# A minibinder against chorismate mutase from Legionella israelensis

Target sequence: MSSIEQLRQKIENIDHDIIKHLAQRQELSRQIGLLKSKEGKAIIDPAQEKKLFRLYGQWCEKYHLPQSFIKNLFRIIIDYSRMVQKT

Starting binder sequence: SEEERAKEARKIAYLADLEFMLAFGYVKEYDLDPEFLRELREYVRGAHRALRRGDLEGARRYLAKAERLADEVDRLANEKGQARAEAEQ

Modelled complex:
């Protein structure tokens, strides 16, 4: 296997882990939605959302990733999580 | 130091852009007054202009204005979100 093929295999393994963790994140989000429903709480929580995006900014600095890319990525992830919680 | 100033500048730019992104979603979702977005955009643009000219203190002041306006949007979104949740009970 060439050096490029070895790196591509490692990327495939990482992508699998990313999808696995996204699935785990969605299950936790679903559970939070059920608890909110039982407590009569709104799905929206601006303070929590702002807290998360501030953490993402800090982690981007730590791991040397573009903050705007990660902000937009998690906008998509969180919007999906909120949609599922509404159902 | 120059490193500390650069880090602060990146932080201000990120937080300003974040406030607009979040407020945009809340205004659309809860049909809030679109004037919030027009005013917030002006403060965020002001922060970026100040950063481009090296005016870190000016950028901080624009960020503070953006944060105060965004807090109002957050509060209104919370109120409408809670009212919807209670109506569904």
């Amino acid at each position: 296997m060439s050096s490029i093929e070895q790196l591509r295999q490692k990327i495939e393994n990482i992508d699998h882990d990313i999808i696995k963790h996204l699935a785990q994140r969605q299950e936790l989000s679903r559970q939070i939605g059920l608890l909110k429903s039982k407590e009569g709480k709104a799905i929206i929580d601006p303070a929590q959302e702002k807290k998360l995006f501030r953490l993402y900014g800090q982690w981007c600095e730590k791991y040397h990733l573009p903050q705007s890319f990660i902000k937009n990525l998690f906008r998509i992830i969180i919007d999906y999580s909120r949609m599922v919680q509404k159902t | 130091s120059e490193e500390e100033r650069a880090k602060e500048a990146r932080k201000i730019a990120y937080l300003a852009d974040l406030e607009f992104m979040l407020a945009f979603g809340y205004v659309k979702e809860y049909d809030l007054d679109p004037e919030f977005l027009r005013e917030l955009r002006e403060y965020v643009r002001g922060a970026h202009r100040a950063l481009r000219r090296g005016d870190l203190e000016g950028a901080r002041r624009y960020l503070a204005k953006a944060e105060r306006l965004a807090d109002e949007v957050d509060r209104l979104a919370n109120e409408k979100g809670q009212a919807r949740a209670e109506a569904e009970q």

None of these binders was made or assayed; all structures and effects on binding are computed predictions.

## Round 1: L22E

L22, on the binder's first helix, lay against target E49, K50 and F53. The binder was altered by L22E, and its predicted grip was greatly loosened. The variant could not be placed reliably on the target. Glutamate probably suited the site poorly because it put a charge against the F53 ring and near the acidic E49.

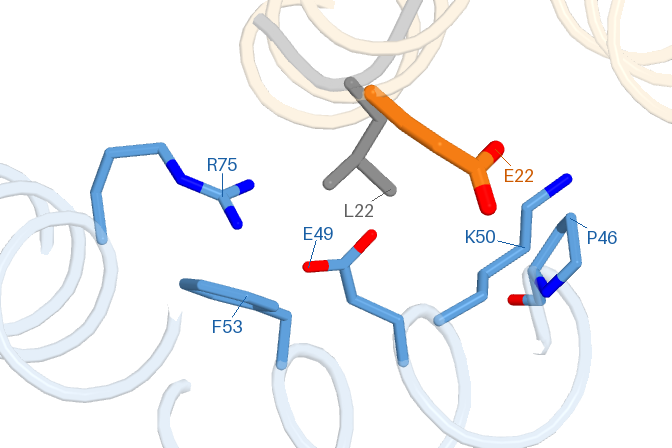
L22E laid onto the earlier design's pose near target E49, K50 and F53, with the old side chain gray, the new one orange and target residues blue. These views use one predicted model apiece and draw its polar contacts as dashes; the text counts only contacts that most of the models share.

## Round 2: D74V

D74, on the binder's third helix, touched target P46 and formed a salt bridge with target K50. When D74V was introduced, predicted binding declined, and the binding geometry became uncertain. Valine could offer a nonpolar surface to the proline, but no charge to the lysine, which was the likely cost.

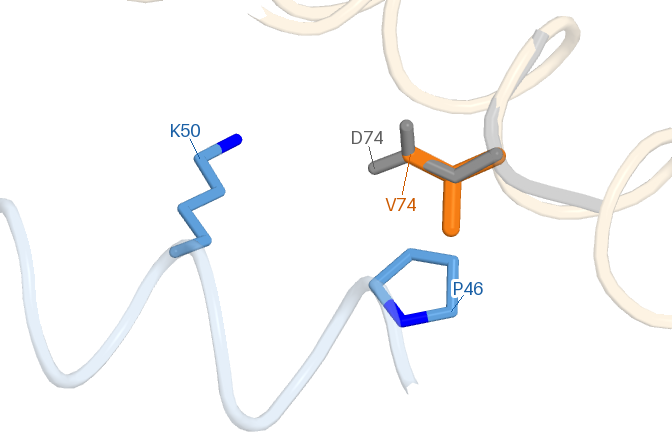
D74V with target P46 and K50.

## Round 3: Y14K

Y14, on the binder's first helix, hydrogen-bonded to the backbone of target F53 and rested against target F53, G57, Q67 and K71. With Y14K, computed affinity was sharply diminished, and no dependable arrangement of the complex emerged. A flexible lysine presumably could not replace the broad ring, and would have brought positive charge near target K71.

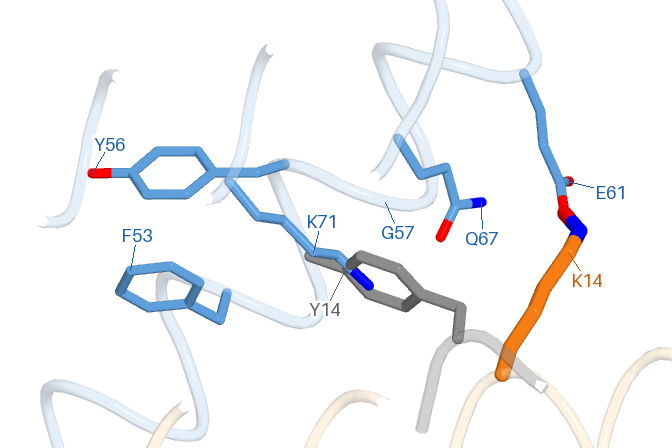
Y14K with target F53, G57, Q67 and K71.

## Round 4: N78E + A85V

On the binder's third helix, N78 touched target P46 and A85 touched target A42. Checked in silico, N78E + A85V looked like an upgrade and became the working design. E78 stayed on P46, although close to the like charge of target D45, while V85 spread across target G40, K41 and A42. Fuller coverage of that loop may have helped, but neither substitution was tried alone.

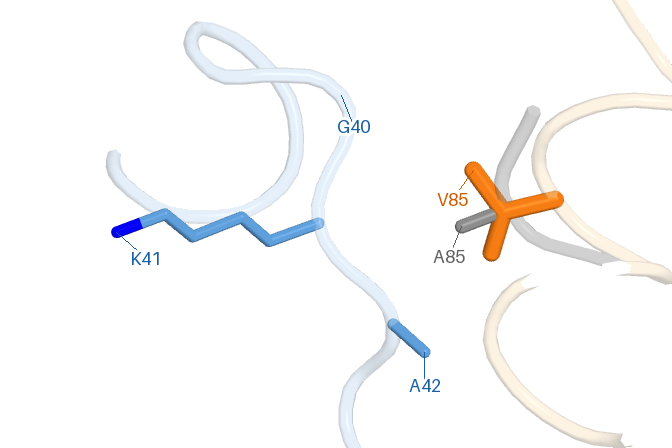
A85V with target G40, K41 and A42.

## Round 5: L22R

The substitution L22R changed the binder leucine that met target E49, K50 and F53 in the starting complex. The variant was predicted to bind much worse, and its position on the target was unresolved. Since both charges had now fared badly, the site appeared to favor a compact, nonpolar side chain beside F53.

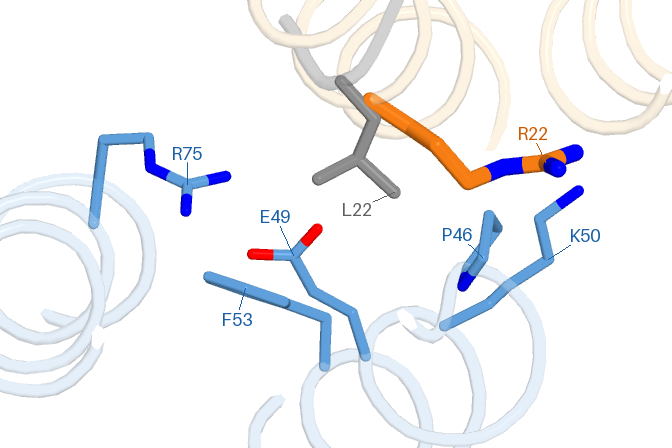
L22R laid onto the earlier design's pose near target E49, K50 and F53.

## Round 6: E57R

E57, on the binder's third helix, had no lasting contact with the target. As a result of E57R, predicted affinity was neither appreciably gained nor lost, and the substitution was not kept. The arginine also found no partner, so the charge reversal was probably too remote to matter.

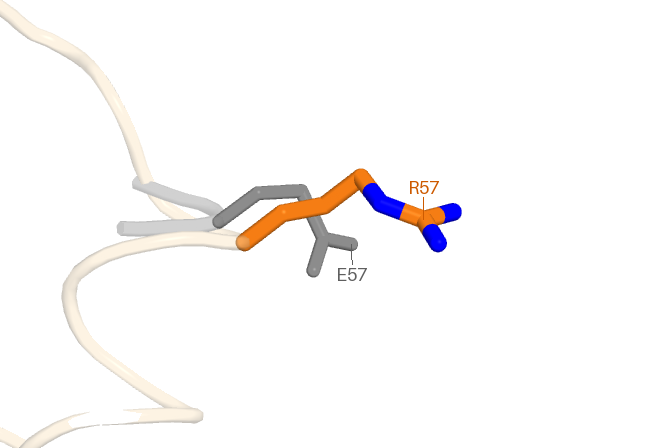
E57R, with no target residue close enough to be drawn.

## Round 7: A77V

A77, on the binder's third helix, only grazed target I44. The A77V substitution tightened the modelled grip and was carried forward. V77 lay against target P46, and its branched side chain plausibly filled space that alanine had left open.

Elsewhere, binder Y14 gained contact with target F53, and binder E29 with target I44. Binder E78 was no longer close to target D45, while binder Q82 lost its hydrogen bond to the backbone of target A42.

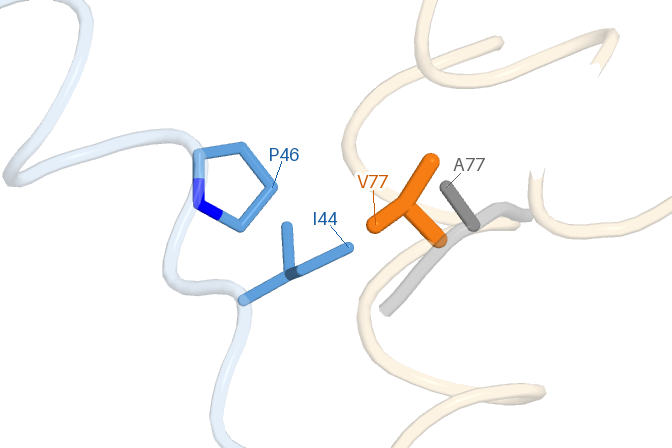
A77V with target I44 and P46.

## Round 8: E19K

E19, on the binder's first helix, formed a salt bridge with target K50. When E19K was introduced into the working design, predicted binding fell steeply, leaving no trustworthy model of the complex. The reversal probably replaced attraction with repulsion on a face that carried both target K50 and R54.

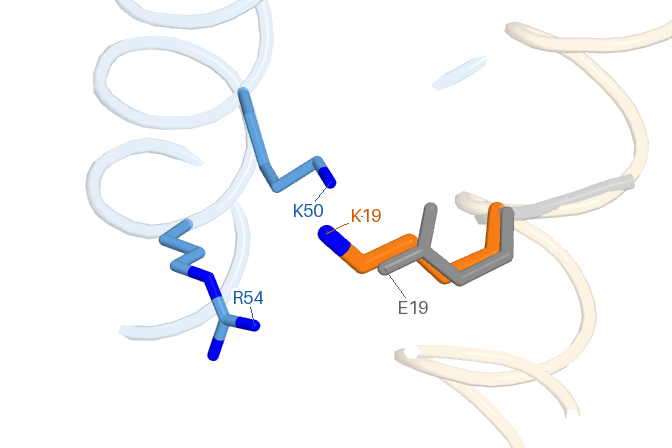
E19K laid onto the earlier design's pose near target K50 and R54.

## Round 9: D31G

D31 sat in a binder loop and made no steady contact with the target. With D31G, computed affinity was roughly retained, and the working design stayed unchanged. Glycine likewise engaged nothing, and the loop apparently tolerated its extra flexibility.

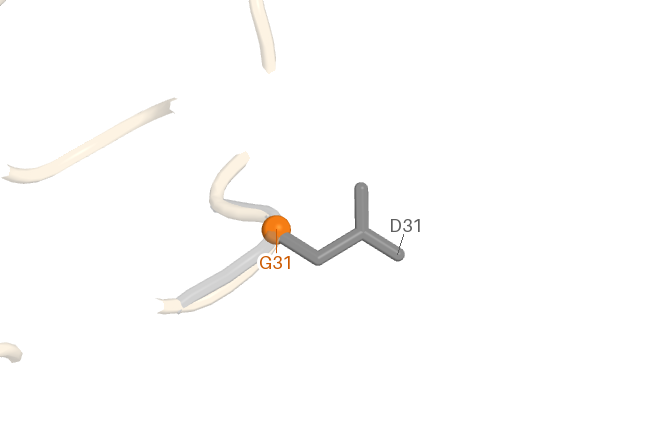
D31G, with no target residue near enough to be shown.

## Round 10: E29D

E29, on the binder's first helix, touched target I44 and formed a salt bridge with target K86. In silico, E29D looked like a downgrade. D29 merely brushed target I44 and R82, the bridge was gone, and binder E78 again approached target D45. Aspartate preserved the charge but, being a methylene shorter, seemed to lack the necessary reach.

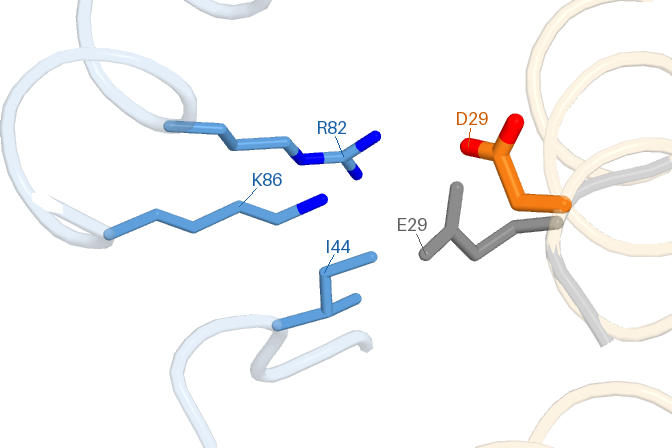
E29D with target I44, R82 and K86.

## Round 11: L18V

L18, on the binder's first helix, rested on target F53. The L18V variant was predicted to bind better and became the working design. V18 touched target K71 as well as F53, and binder Y14 gained a hydrogen bond to the backbone of target G57. Binder L22 lost contact with target E49, and binder E67 lost a salt bridge with target R54. The smaller side chain may have let the helix settle more favorably around F53.

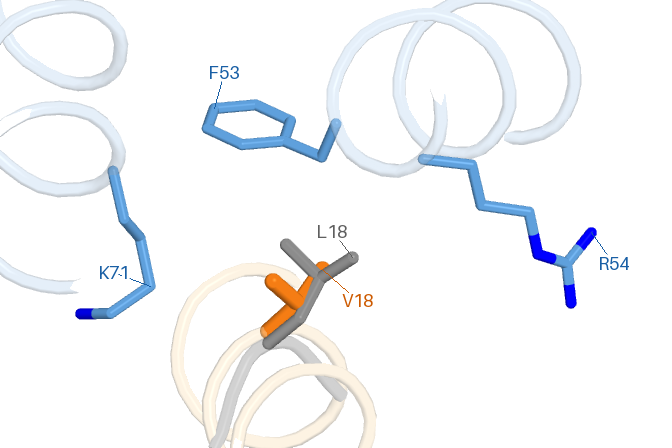
L18V with target F53, R54 and K71.

## Round 12: Y14L

Binder Y14 now hydrogen-bonded to the backbone at target F53 and G57, while lying against those residues and target Q67 and K71. As a result of Y14L, a great deal of predicted affinity was lost. L14 reached only G57, and binder V18 lost touch with K71. New contacts from binder L15 and L22 did not compensate. Hydrophobicity alone seemed insufficient without tyrosine's flat ring and hydroxyl.

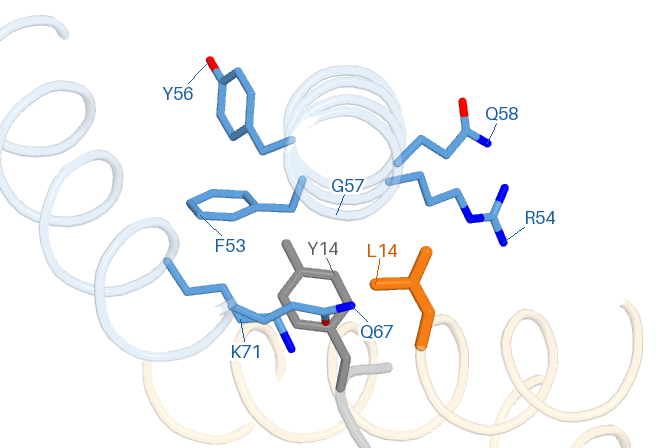
Y14L with target F53, G57, Q67 and K71.

## Round 13: L22Y + R41A

Binder L22 touched target F53, whereas R41, on the binder's second helix, had no regular target partner. The binder was altered by L22Y + R41A, and its computed grip became far looser. Y22 met target E49, K50 and F53 and hydrogen-bonded to E49; A41 made no steady contact.

Meanwhile, binder Y26 lost its own hydrogen bond to target E49, and binder Y14 its bond to target G57. The bulkier ring may have displaced its neighbors, although an effect of R41A on the binder's fold could not be excluded.

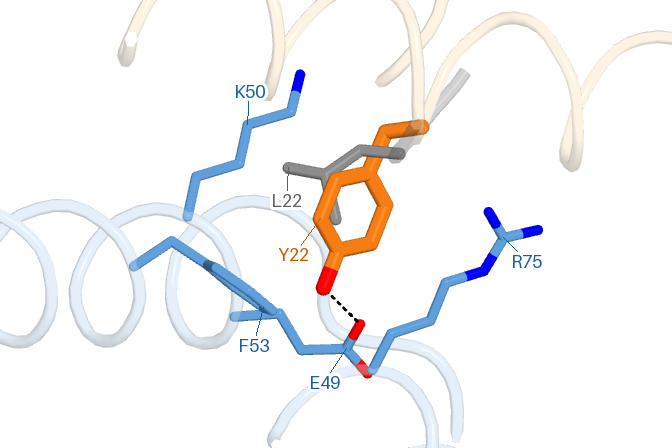
L22Y with target E49, K50 and F53.

## Round 14: Y14F

Y14F removed the hydroxyl through which binder Y14 bonded to the backbone of target F53 and G57. When it was introduced, predicted binding declined. F14 preserved the ring's contacts with target F53, G57, Q67 and K71, but made no hydrogen bonds. Because the decline was smaller than with leucine or lysine, both ring and hydroxyl appeared to contribute.

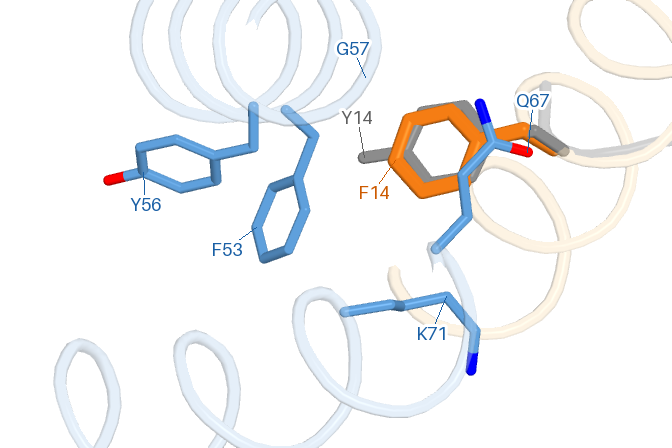
Y14F with target F53, G57, Q67 and K71.

## Round 15: Y14F + E29K

In the working design, binder Y14 bonded to the target backbone at F53 and G57, and binder E29 touched target I44. With Y14F + E29K, modelled affinity was greatly diminished. F14 again kept the ring contacts without the hydrogen bonds. K29 still touched I44 but lay near the like charge of target K86. The pair fared worse than Y14F alone, suggesting an added cost from that repulsion.

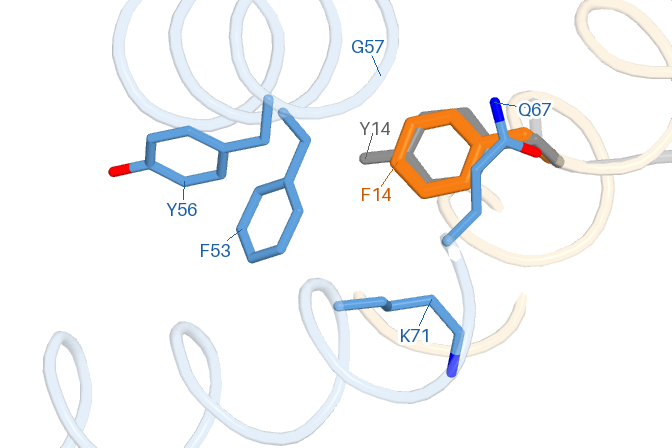
Y14F, from the paired variant, with target F53, G57, Q67 and K71.

## Round 16: Y30W

Y30, on the binder's first helix, leaned on target I44. Checked computationally, Y30W looked like a step down. W30 also touched I44, as binder V77 now did, while binder E29 left I44 and formed a salt bridge with target R82. The larger ring may have crowded this patch, but the contacts gave no clear explanation.

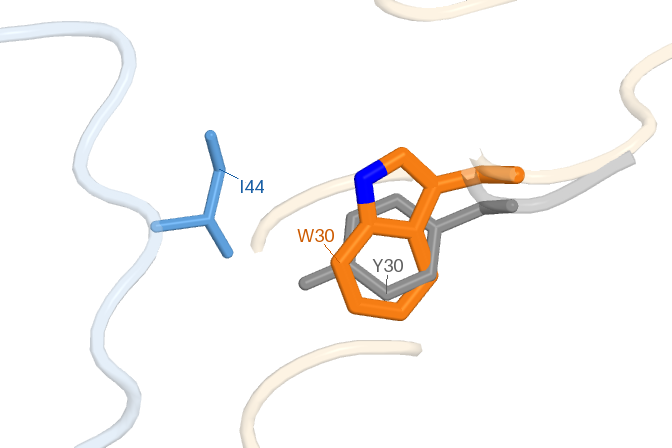
Y30W with target I44.

## Round 17: Y26W + V85A

Y26, on the binder's first helix, covered target I44 and P46 and hydrogen-bonded to target E49; binder V85 touched target G40 and A42. The Y26W + V85A variant was predicted to bind far worse. W26 met target I44, P46, E49 and R82 but lacked the hydrogen bond, and A85 retained only A42. Either the missing bond or the reduced loop coverage could have contributed, and their effects could not be separated.

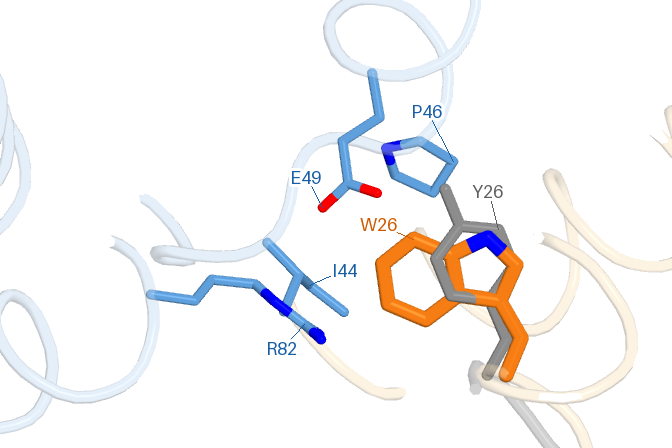
Y26W with target I44, P46, E49 and R82.

## Round 18: Y14R + L15R

Binder Y14 occupied its site among target F53, G57, Q67 and K71, while neighboring L15 scarcely reached target R54. As a result of Y14R + L15R, much predicted affinity was lost. R14 touched only G57 and Q67, without the backbone hydrogen bonds, and R15 sat near the like charge of R54. Binder V18 also lost contact with target K71. Loss of the tyrosine and charge repulsion were both plausible causes.

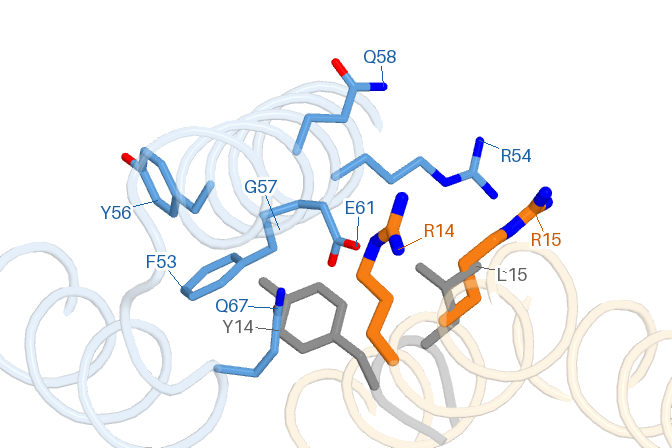
Y14R + L15R with target F53, R54, G57 and Q67.

## Round 19: D71A

D71, on the binder's third helix, formed a salt bridge with target K50. The binder was altered by D71A, and its predicted grip stayed about as it was; the substitution was not adopted. A71 had no persistent target contact. The bridge may have been dispensable because binder E19 and D74 remained available to K50.

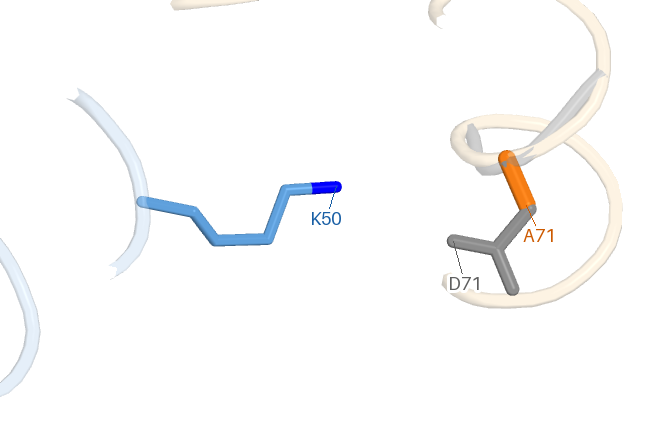
D71A with target K50.

## What the target favored

The best design was the working design from round 11, carrying L18V + A77V + N78E + A85V. It was predicted to bind far better than the starting binder, with a confidently modelled interface.

Final binder sequence: SEEERAKEARKIAYLADVEFMLAFGYVKEYDLDPEFLRELREYVRGAHRALRRGDLEGARRYLAKAERLADEVDRLVEEKGQARVEAEQ

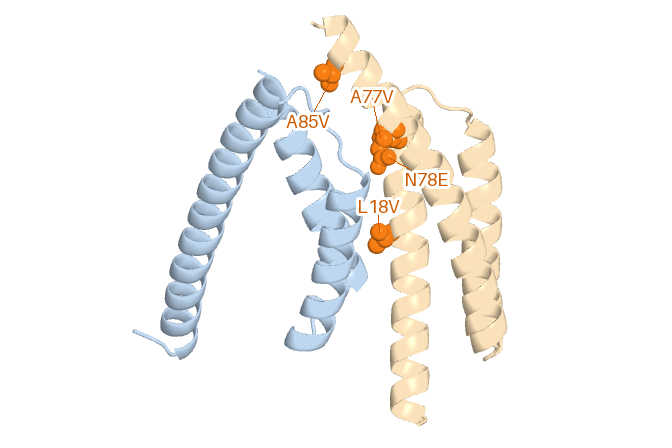
The whole final complex, with the target pale blue, the binder pale orange and the side chains that differ from the start as orange spheres.

The predictions favored an interface built around target F53. Binder position 14 called for tyrosine, with its ring against the target and its hydroxyl bonded to the backbone. Beside it, valine was preferred to leucine at 18, and leucine at 22 outperformed either charge. Binder M21 also met F53, and binder R10 paired with target E61, but neither was varied.

Around target I44 and P46, the models favored valine at binder position 77 and tyrosine over tryptophan at 30. Binder Y26, bonded to target E49, and the pair of binder E78 and V85 were supported only by combined substitutions.

Acidic side chains were favored at binder positions 19 and 74, facing target K50, whereas the one at 71 appeared optional. Position 29 preferred glutamate, apparently for its length as well as its charge. The predictions argued against positive charge facing target K50 or K86, against any tested replacement of binder Y14, and against assuming that larger side chains or additional contacts would make a better binder.